Engineer: The target is a type II toxin-antitoxin system RelB/DinJ family antitoxin from Parasutterella.

Target sequence: MEEMEVLEIEIDKDLKEQAEAILREMGMDLETAIILFIEECVRIKGLPFELDDPLLGVKPQALAKDHQVNE

Starting minibinder: SDDDDDEEELKELSEELSEILENILDELKDDDISKDEKIEIIEQLIDALKELAKRVAEIDTDNEELKSKAKSLIFFIHIIIFALRKYLKS

The two are predicted to dock like this:
């Protein structure tokens, strides 16, 4: 039987509630958003933002050779 | 800059995050403007979230508790940006 891991994120309760309200307006709950975000990070082996945002360090140089302008 | 200065900066950035989130919710609920206008304003708020995440990431601290809080805050911001981007593409 495979083991599940629990992700613990400490965040202010008021911020969490604000995020839940925002996500609910978009038809999503926080748990689903977190899971989808993590799945996307795993799939692309990075952060799922625009890859040309250099400050966040999302742009792997080997991956972004001829494709760094995928807009 | 010492640990007390870094902790105060992180609290300030968290308060700025709360303000941005409030503005995002208000825009999502605003029935008086078109969806296209909401998208423009939300994209500006996403840019503010990105700037905030960069400022949190720039906190240089050796305190492991502050590092953990900063990482959680950055992760939280990225989740919100990700969800907003999916919404705007729909």

Analyst: Nothing here is measured, and all structures and effects on binding are a model's predictions.

Engineer: The first candidate pairs p.Leu28Asp with p.Glu58Phe. Binder Leu28 rests against target Ile22, Glu25 and Met26, while binder Glu58 has no lasting partner. What happens?

Analyst: It underperforms the start in silico. Asp28 gives up the hydrophobic contacts and brings a negative charge near target Glu25, which binder Lys29 stops touching. Phe58 finds no steady partner either. Repulsion and lost packing are plausible causes, though the swaps aren't separated.

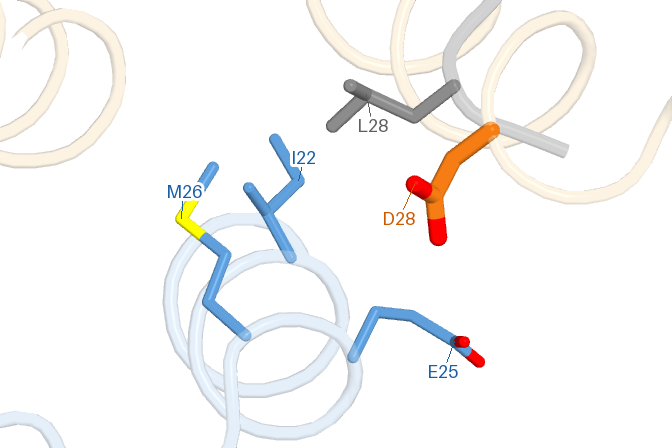
The p.Leu28Asp swap beside target Ile22, Glu25 and Met26, with the old side chain gray, the new one orange and target residues blue. Each close-up shows one of several predicted models, with close polar atoms joined by dashes; some don't hold up in repeat predictions, and the text doesn't count them.

Engineer: What about p.His78Asn? That helix 3 histidine lies against target Phe37, Leu47 and Phe49.

Analyst: Predicted binding is about the same. Asn78 keeps both phenylalanines but loses Leu47, and binder Ser72 gains a hydrogen bond to the backbone of target Glu10. The histidine ring seems dispensable.

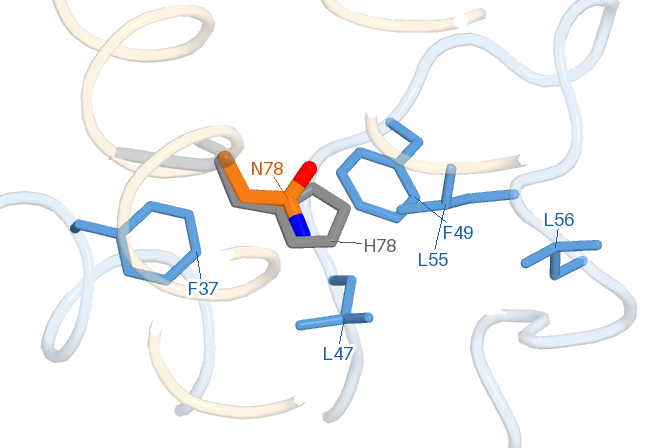
The p.His78Asn swap with target Phe37, Leu47 and Phe49.

Engineer: And p.Leu84Ile, where the leucine meets target Met26?

Analyst: It matches the start in silico. Ile84 still meets Met26, so an aliphatic side chain of equal size apparently does the same job.

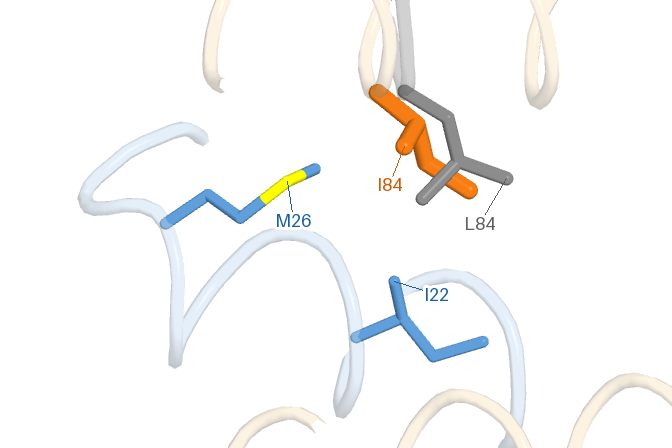
The p.Leu84Ile swap near target Ile22 and Met26.

Engineer: Take p.Leu21Arg with p.Lys54Leu. Binder Leu21 touches target Gln18 and Ile22, and binder Lys54 only grazes target Asp53 and Leu56.

Analyst: This is expected to be a weaker binder than the start. Arg21 keeps the leucine's partners and Leu54 reaches target Leu51. Other contacts shuffle, with binder Leu17, Leu28 and Phe75 losing target Leu15, Ile22 and Ile9, respectively. A charge may sit poorly beside hydrophobic Ile22, but either swap could be responsible.

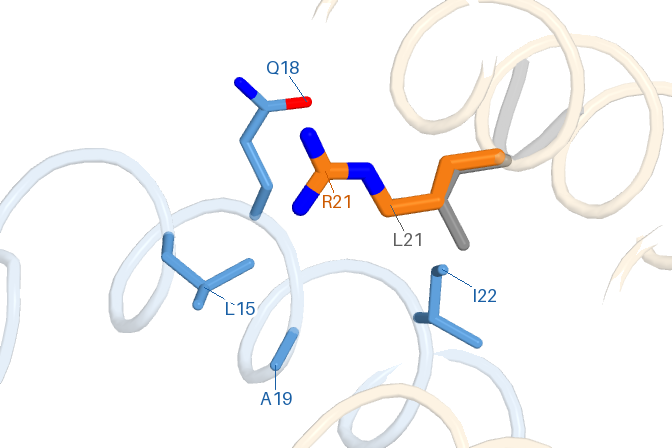
The p.Leu21Arg swap among target Leu15, Gln18, Ala19 and Ile22, with the old binder overlaid on the new pose.

Engineer: How does p.Ile81Val fare? The isoleucine leans on target Phe49.

Analyst: It comes out level with the start in silico. Val81 retains Phe49, which binder Lys50 now touches too. A slightly smaller hydrophobic group seems sufficient.

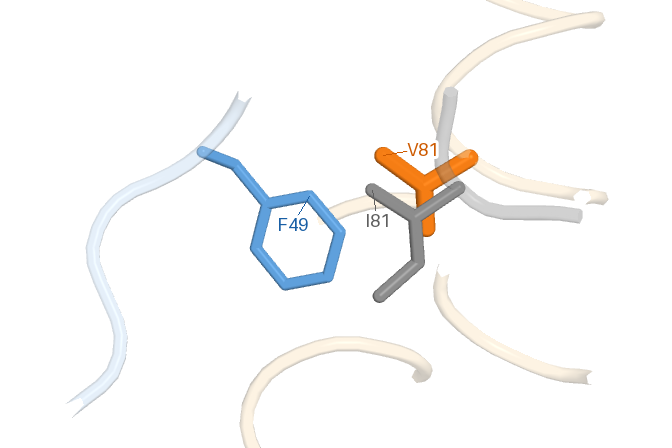
The p.Ile81Val swap next to target Phe49.

Engineer: What does p.Ser72Gly do? This helix 3 serine only brushes target Ile9, Glu10 and Ile11.

Analyst: There is little predicted change. Gly72 brushes the same stretch of loop, so the serine side chain appears to add little in this setting. The starting design remains the current lead.

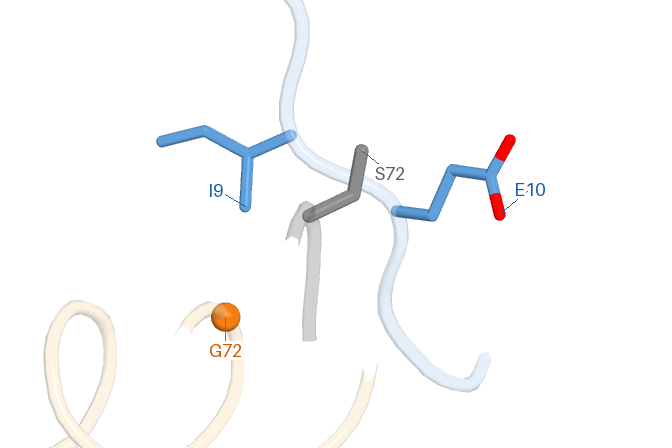
The p.Ser72Gly swap beside target Ile9 and Glu10.

Engineer: Consider p.Leu21Phe with p.His78Phe. Binder Leu21 contacts target Gln18 and Ile22, and binder His78 contacts target Phe37, Leu47 and Phe49.

Analyst: The pair outperforms the start in silico and becomes the current lead. Both rings keep the old partners, with Phe21 adding target Leu15 and Ala19, and Phe78 adding target Leu51. Binder Phe75 and Ile80 gain target Ile34 and Ile22, respectively, and binder Ser72 hydrogen-bonds to the target Glu10 backbone, while binder Phe76 loses target Leu15. Fuller coverage of hydrophobic surface probably helps, but neither swap can take the credit alone.

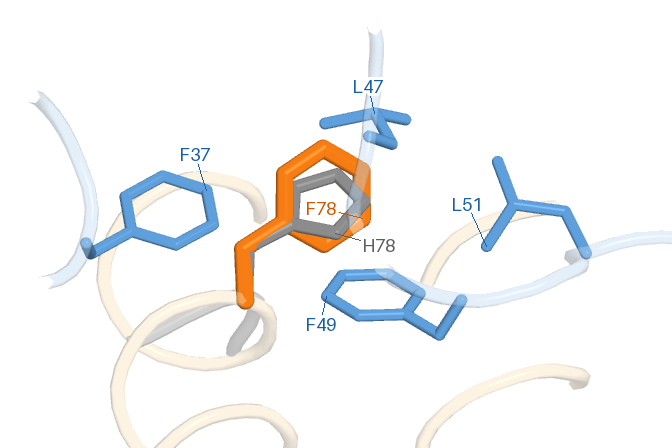
The p.His78Phe swap among target Phe37, Leu47, Phe49 and Leu51, with the old binder overlaid on the new pose.

Engineer: On that background, what about p.Leu84Tyr, replacing the leucine against target Met26?

Analyst: It underperforms the current lead by a wide margin in silico. The complex can't be placed with confidence, so there are no new contacts to trust. Since isoleucine is tolerated, tyrosine may be too bulky or polar here.

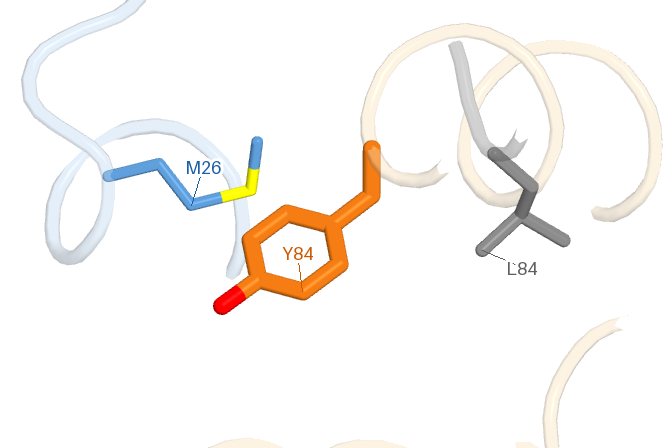
The p.Leu84Tyr swap near target Met26.

Engineer: And p.Ile79Tyr? The isoleucine sits against target Ile34 and Phe37.

Analyst: Expect a much weaker binder. Tyr79 keeps those partners, adds target Leu23, Leu30 and Ala33, and hydrogen-bonds to the Leu30 backbone, while binder Ile80 loses target Ile22. The added contacts don't explain the drop. One possibility is that the large ring crowds a hydrophobic site that isoleucine already fits.

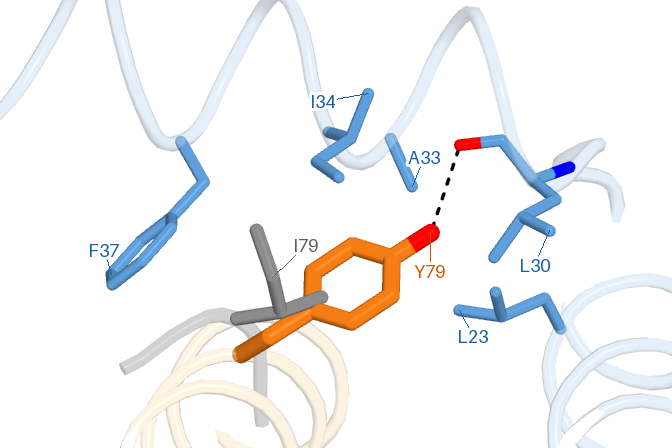
The p.Ile79Tyr swap among target Leu23, Leu30, Ala33, Ile34 and Phe37.

Engineer: What about p.Ser72Gly in the current lead, where the serine hydrogen-bonds to the backbone of target Glu10?

Analyst: Here it outperforms in silico and is carried forward. Gly72 loses that bond and only skims target Ile9, Glu10 and Ile11, but binder Ser68 now hydrogen-bonds to Glu10 and binder Phe76 reaches Ile9. Removing the side chain may let the loop settle better against helix 3. The same swap is neutral in the starting design, so any benefit seems to depend on the two new phenylalanines, singly or together.

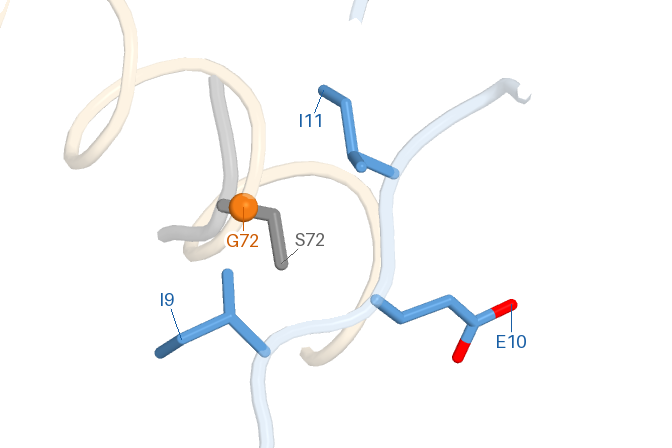
The p.Ser72Gly swap alongside target Ile9, Glu10 and Ile11.

Engineer: How about p.Ser18Ala? In helix 1, this serine hydrogen-bonds to target Gln18 through both backbone and side chain.

Analyst: The candidate ties with the current lead in silico. Ala18 preserves the backbone bond, which suggests the hydroxyl contributes little.

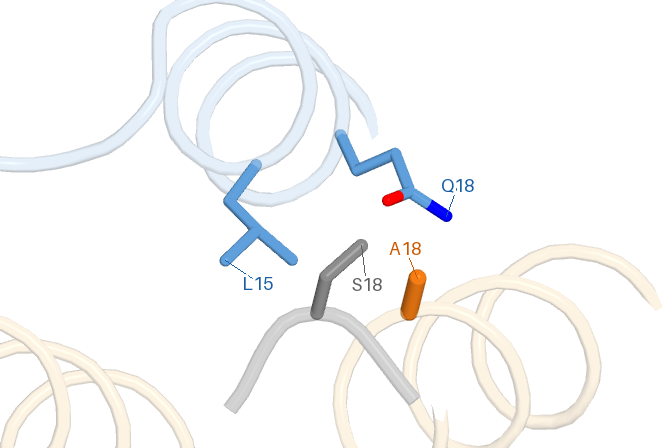
The p.Ser18Ala swap near target Leu15 and Gln18.

Engineer: Take p.Gly72Asp, where the glycine lightly touches target Ile9, Glu10 and Ile11.

Analyst: That is expected to be a far weaker binder. Asp72 contacts Ile9 and hydrogen-bonds to the Glu10 backbone, but it puts a negative charge near that glutamate. The binder Ser68 bond disappears, as does the contact between binder Phe76 and target Ile9. Serine makes a similar backbone bond without so large a penalty, so repulsion is the likely problem, perhaps with crowding.

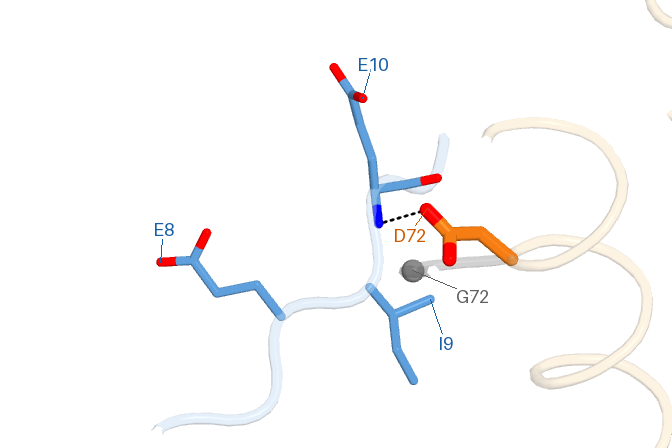
The p.Gly72Asp swap beside target Glu8, Ile9 and Glu10.

Engineer: What comes of p.Ala83Leu? The alanine touches target Met28.

Analyst: It underperforms the current lead in silico. Leu83 keeps Met28 and adds target Leu23 and Ala33, while binder Phe75 gains target Leu7. Those gains don't account for the result, though the space may suit only a small side chain.

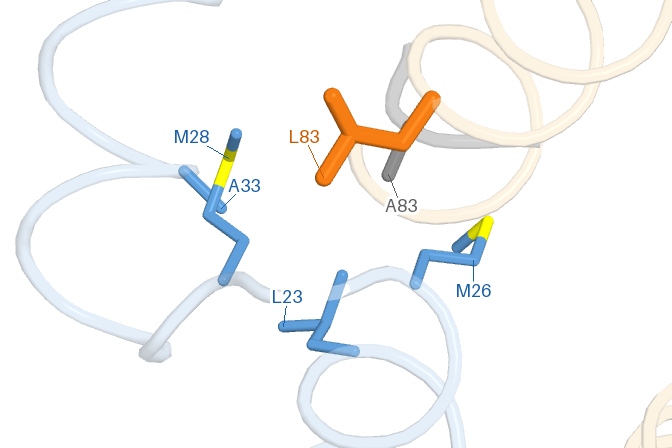
The p.Ala83Leu swap among target Leu23, Met26, Met28 and Ala33.

Engineer: And p.Leu25Met, at a leucine lying along target Ala21, Ile22 and Glu25?

Analyst: Modelled binding is essentially unchanged. Met25 covers the same residues, so this patch seems to accept either medium-sized hydrophobic side chain.

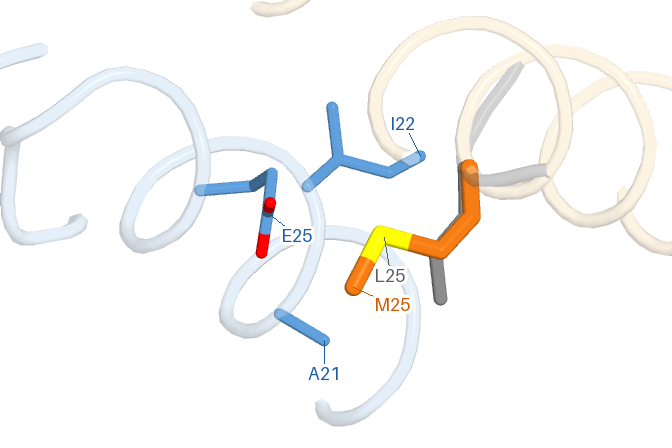
The p.Leu25Met swap by target Ala21, Ile22 and Glu25, with the old binder overlaid on the new pose.

Engineer: What about p.Arg85Tyr? The arginine lies against target Phe49.

Analyst: In silico it underperforms heavily. Tyr85 still touches Phe49, but the pose shifts. Binder Ile46, Lys50 and Phe82 gain contacts with Phe49, while in helix 1, Leu17 loses target Leu15 and Ser18 loses its bonds to target Gln18. The rigid ring may favor an arrangement around Phe49 that costs contacts elsewhere.

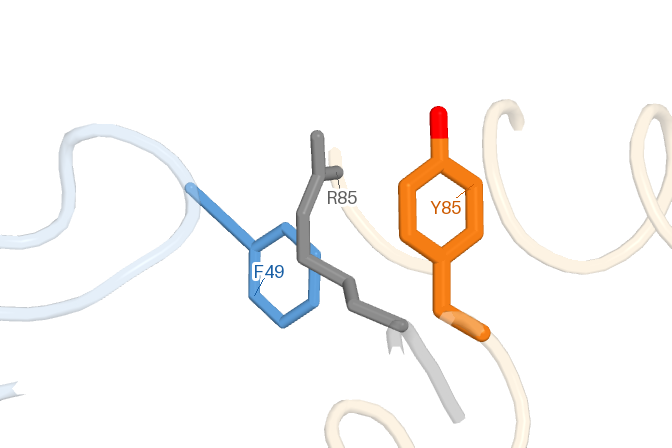
The p.Arg85Tyr swap next to target Phe49, with the old binder overlaid on the new pose.

Engineer: Consider p.Ala57Met. This helix 2 alanine makes no consistent contact with the target.

Analyst: It is expected to be a stronger binder and becomes the current lead. Met57 reaches target Leu51, which binder Phe78 also touches. The long, flexible side chain probably covers hydrophobic surface beyond alanine's reach, and the other contacts hold.

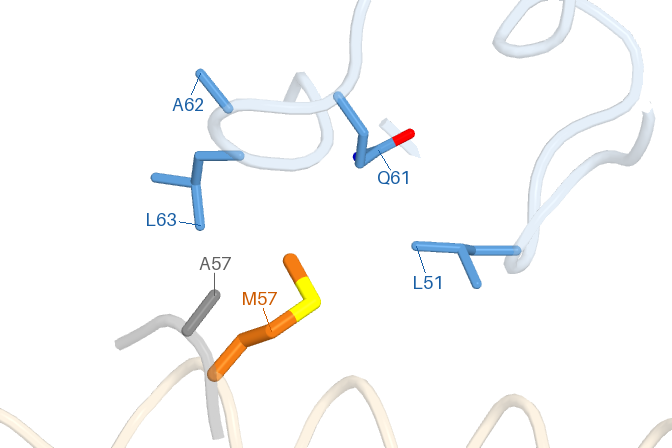
The p.Ala57Met swap with target Leu51, Gln61, Ala62 and Leu63.

Engineer: How does p.Arg85Gln fare, again replacing the arginine against target Phe49?

Analyst: It is on a par with the current lead in silico and isn't kept. Gln85 makes only glancing contact with target Pro48 and Phe49. Neither arginine's charge nor its packing seems essential, which fits the idea that tyrosine's trouble comes from its ring.

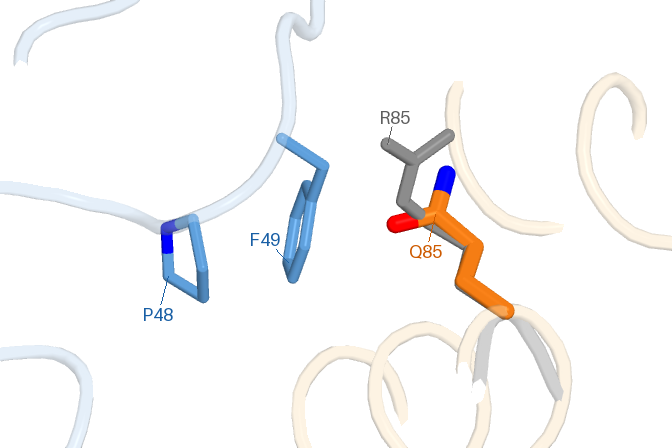
The p.Arg85Gln swap near target Pro48 and Phe49.

Engineer: Which design is best overall?

Analyst: The one carrying p.Leu21Phe, p.Ala57Met, p.Ser72Gly and p.His78Phe. It far outperforms the start in silico, and its interface is predicted with confidence.

Final sequence: SDDDDDEEELKELSEELSEIFENILDELKDDDISKDEKIEIIEQLIDALKELAKRVMEIDTDNEELKSKAKGLIFFIFIIIFALRKYLKS

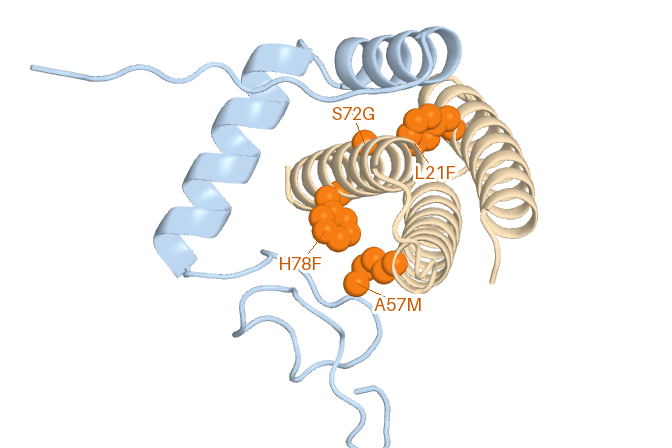
The whole final complex, with the target pale blue, the binder pale orange and side chains that differ from the start as orange spheres.

Engineer: So what does this target want from a binder?

Analyst: The predictions favor a broad hydrophobic face centered on binder helix 3. There, Phe75, Phe76, Phe78, Ile79 and Phe82 cover a target surface that includes Ile9, Ile11, Ile34, Phe37, Leu47 and Phe49. In helix 1, binder Phe21, Ile24, Leu25 and Leu28 gather around target Ile22. Phenylalanines at binder positions 21 and 78 are favored as a pair. With them in place, so are glycine at 72, facing the target loop around Glu10, and methionine at 57, reaching target Leu51.

Fit appears to matter more than added contacts. The predictions favor keeping isoleucine at binder position 79, alanine at 83, leucine or isoleucine at 84, and flexible arginine or glutamine at 85. Binder positions 18, 25 and 81 tolerate conservative swaps. The choices to avoid are tyrosine at 79, 84 or 85, leucine at 83, and aspartate at 72 beside target Glu10. Aspartate at 28, near target Glu25, and arginine at 21 also look unfavorable, though each appears only alongside another swap.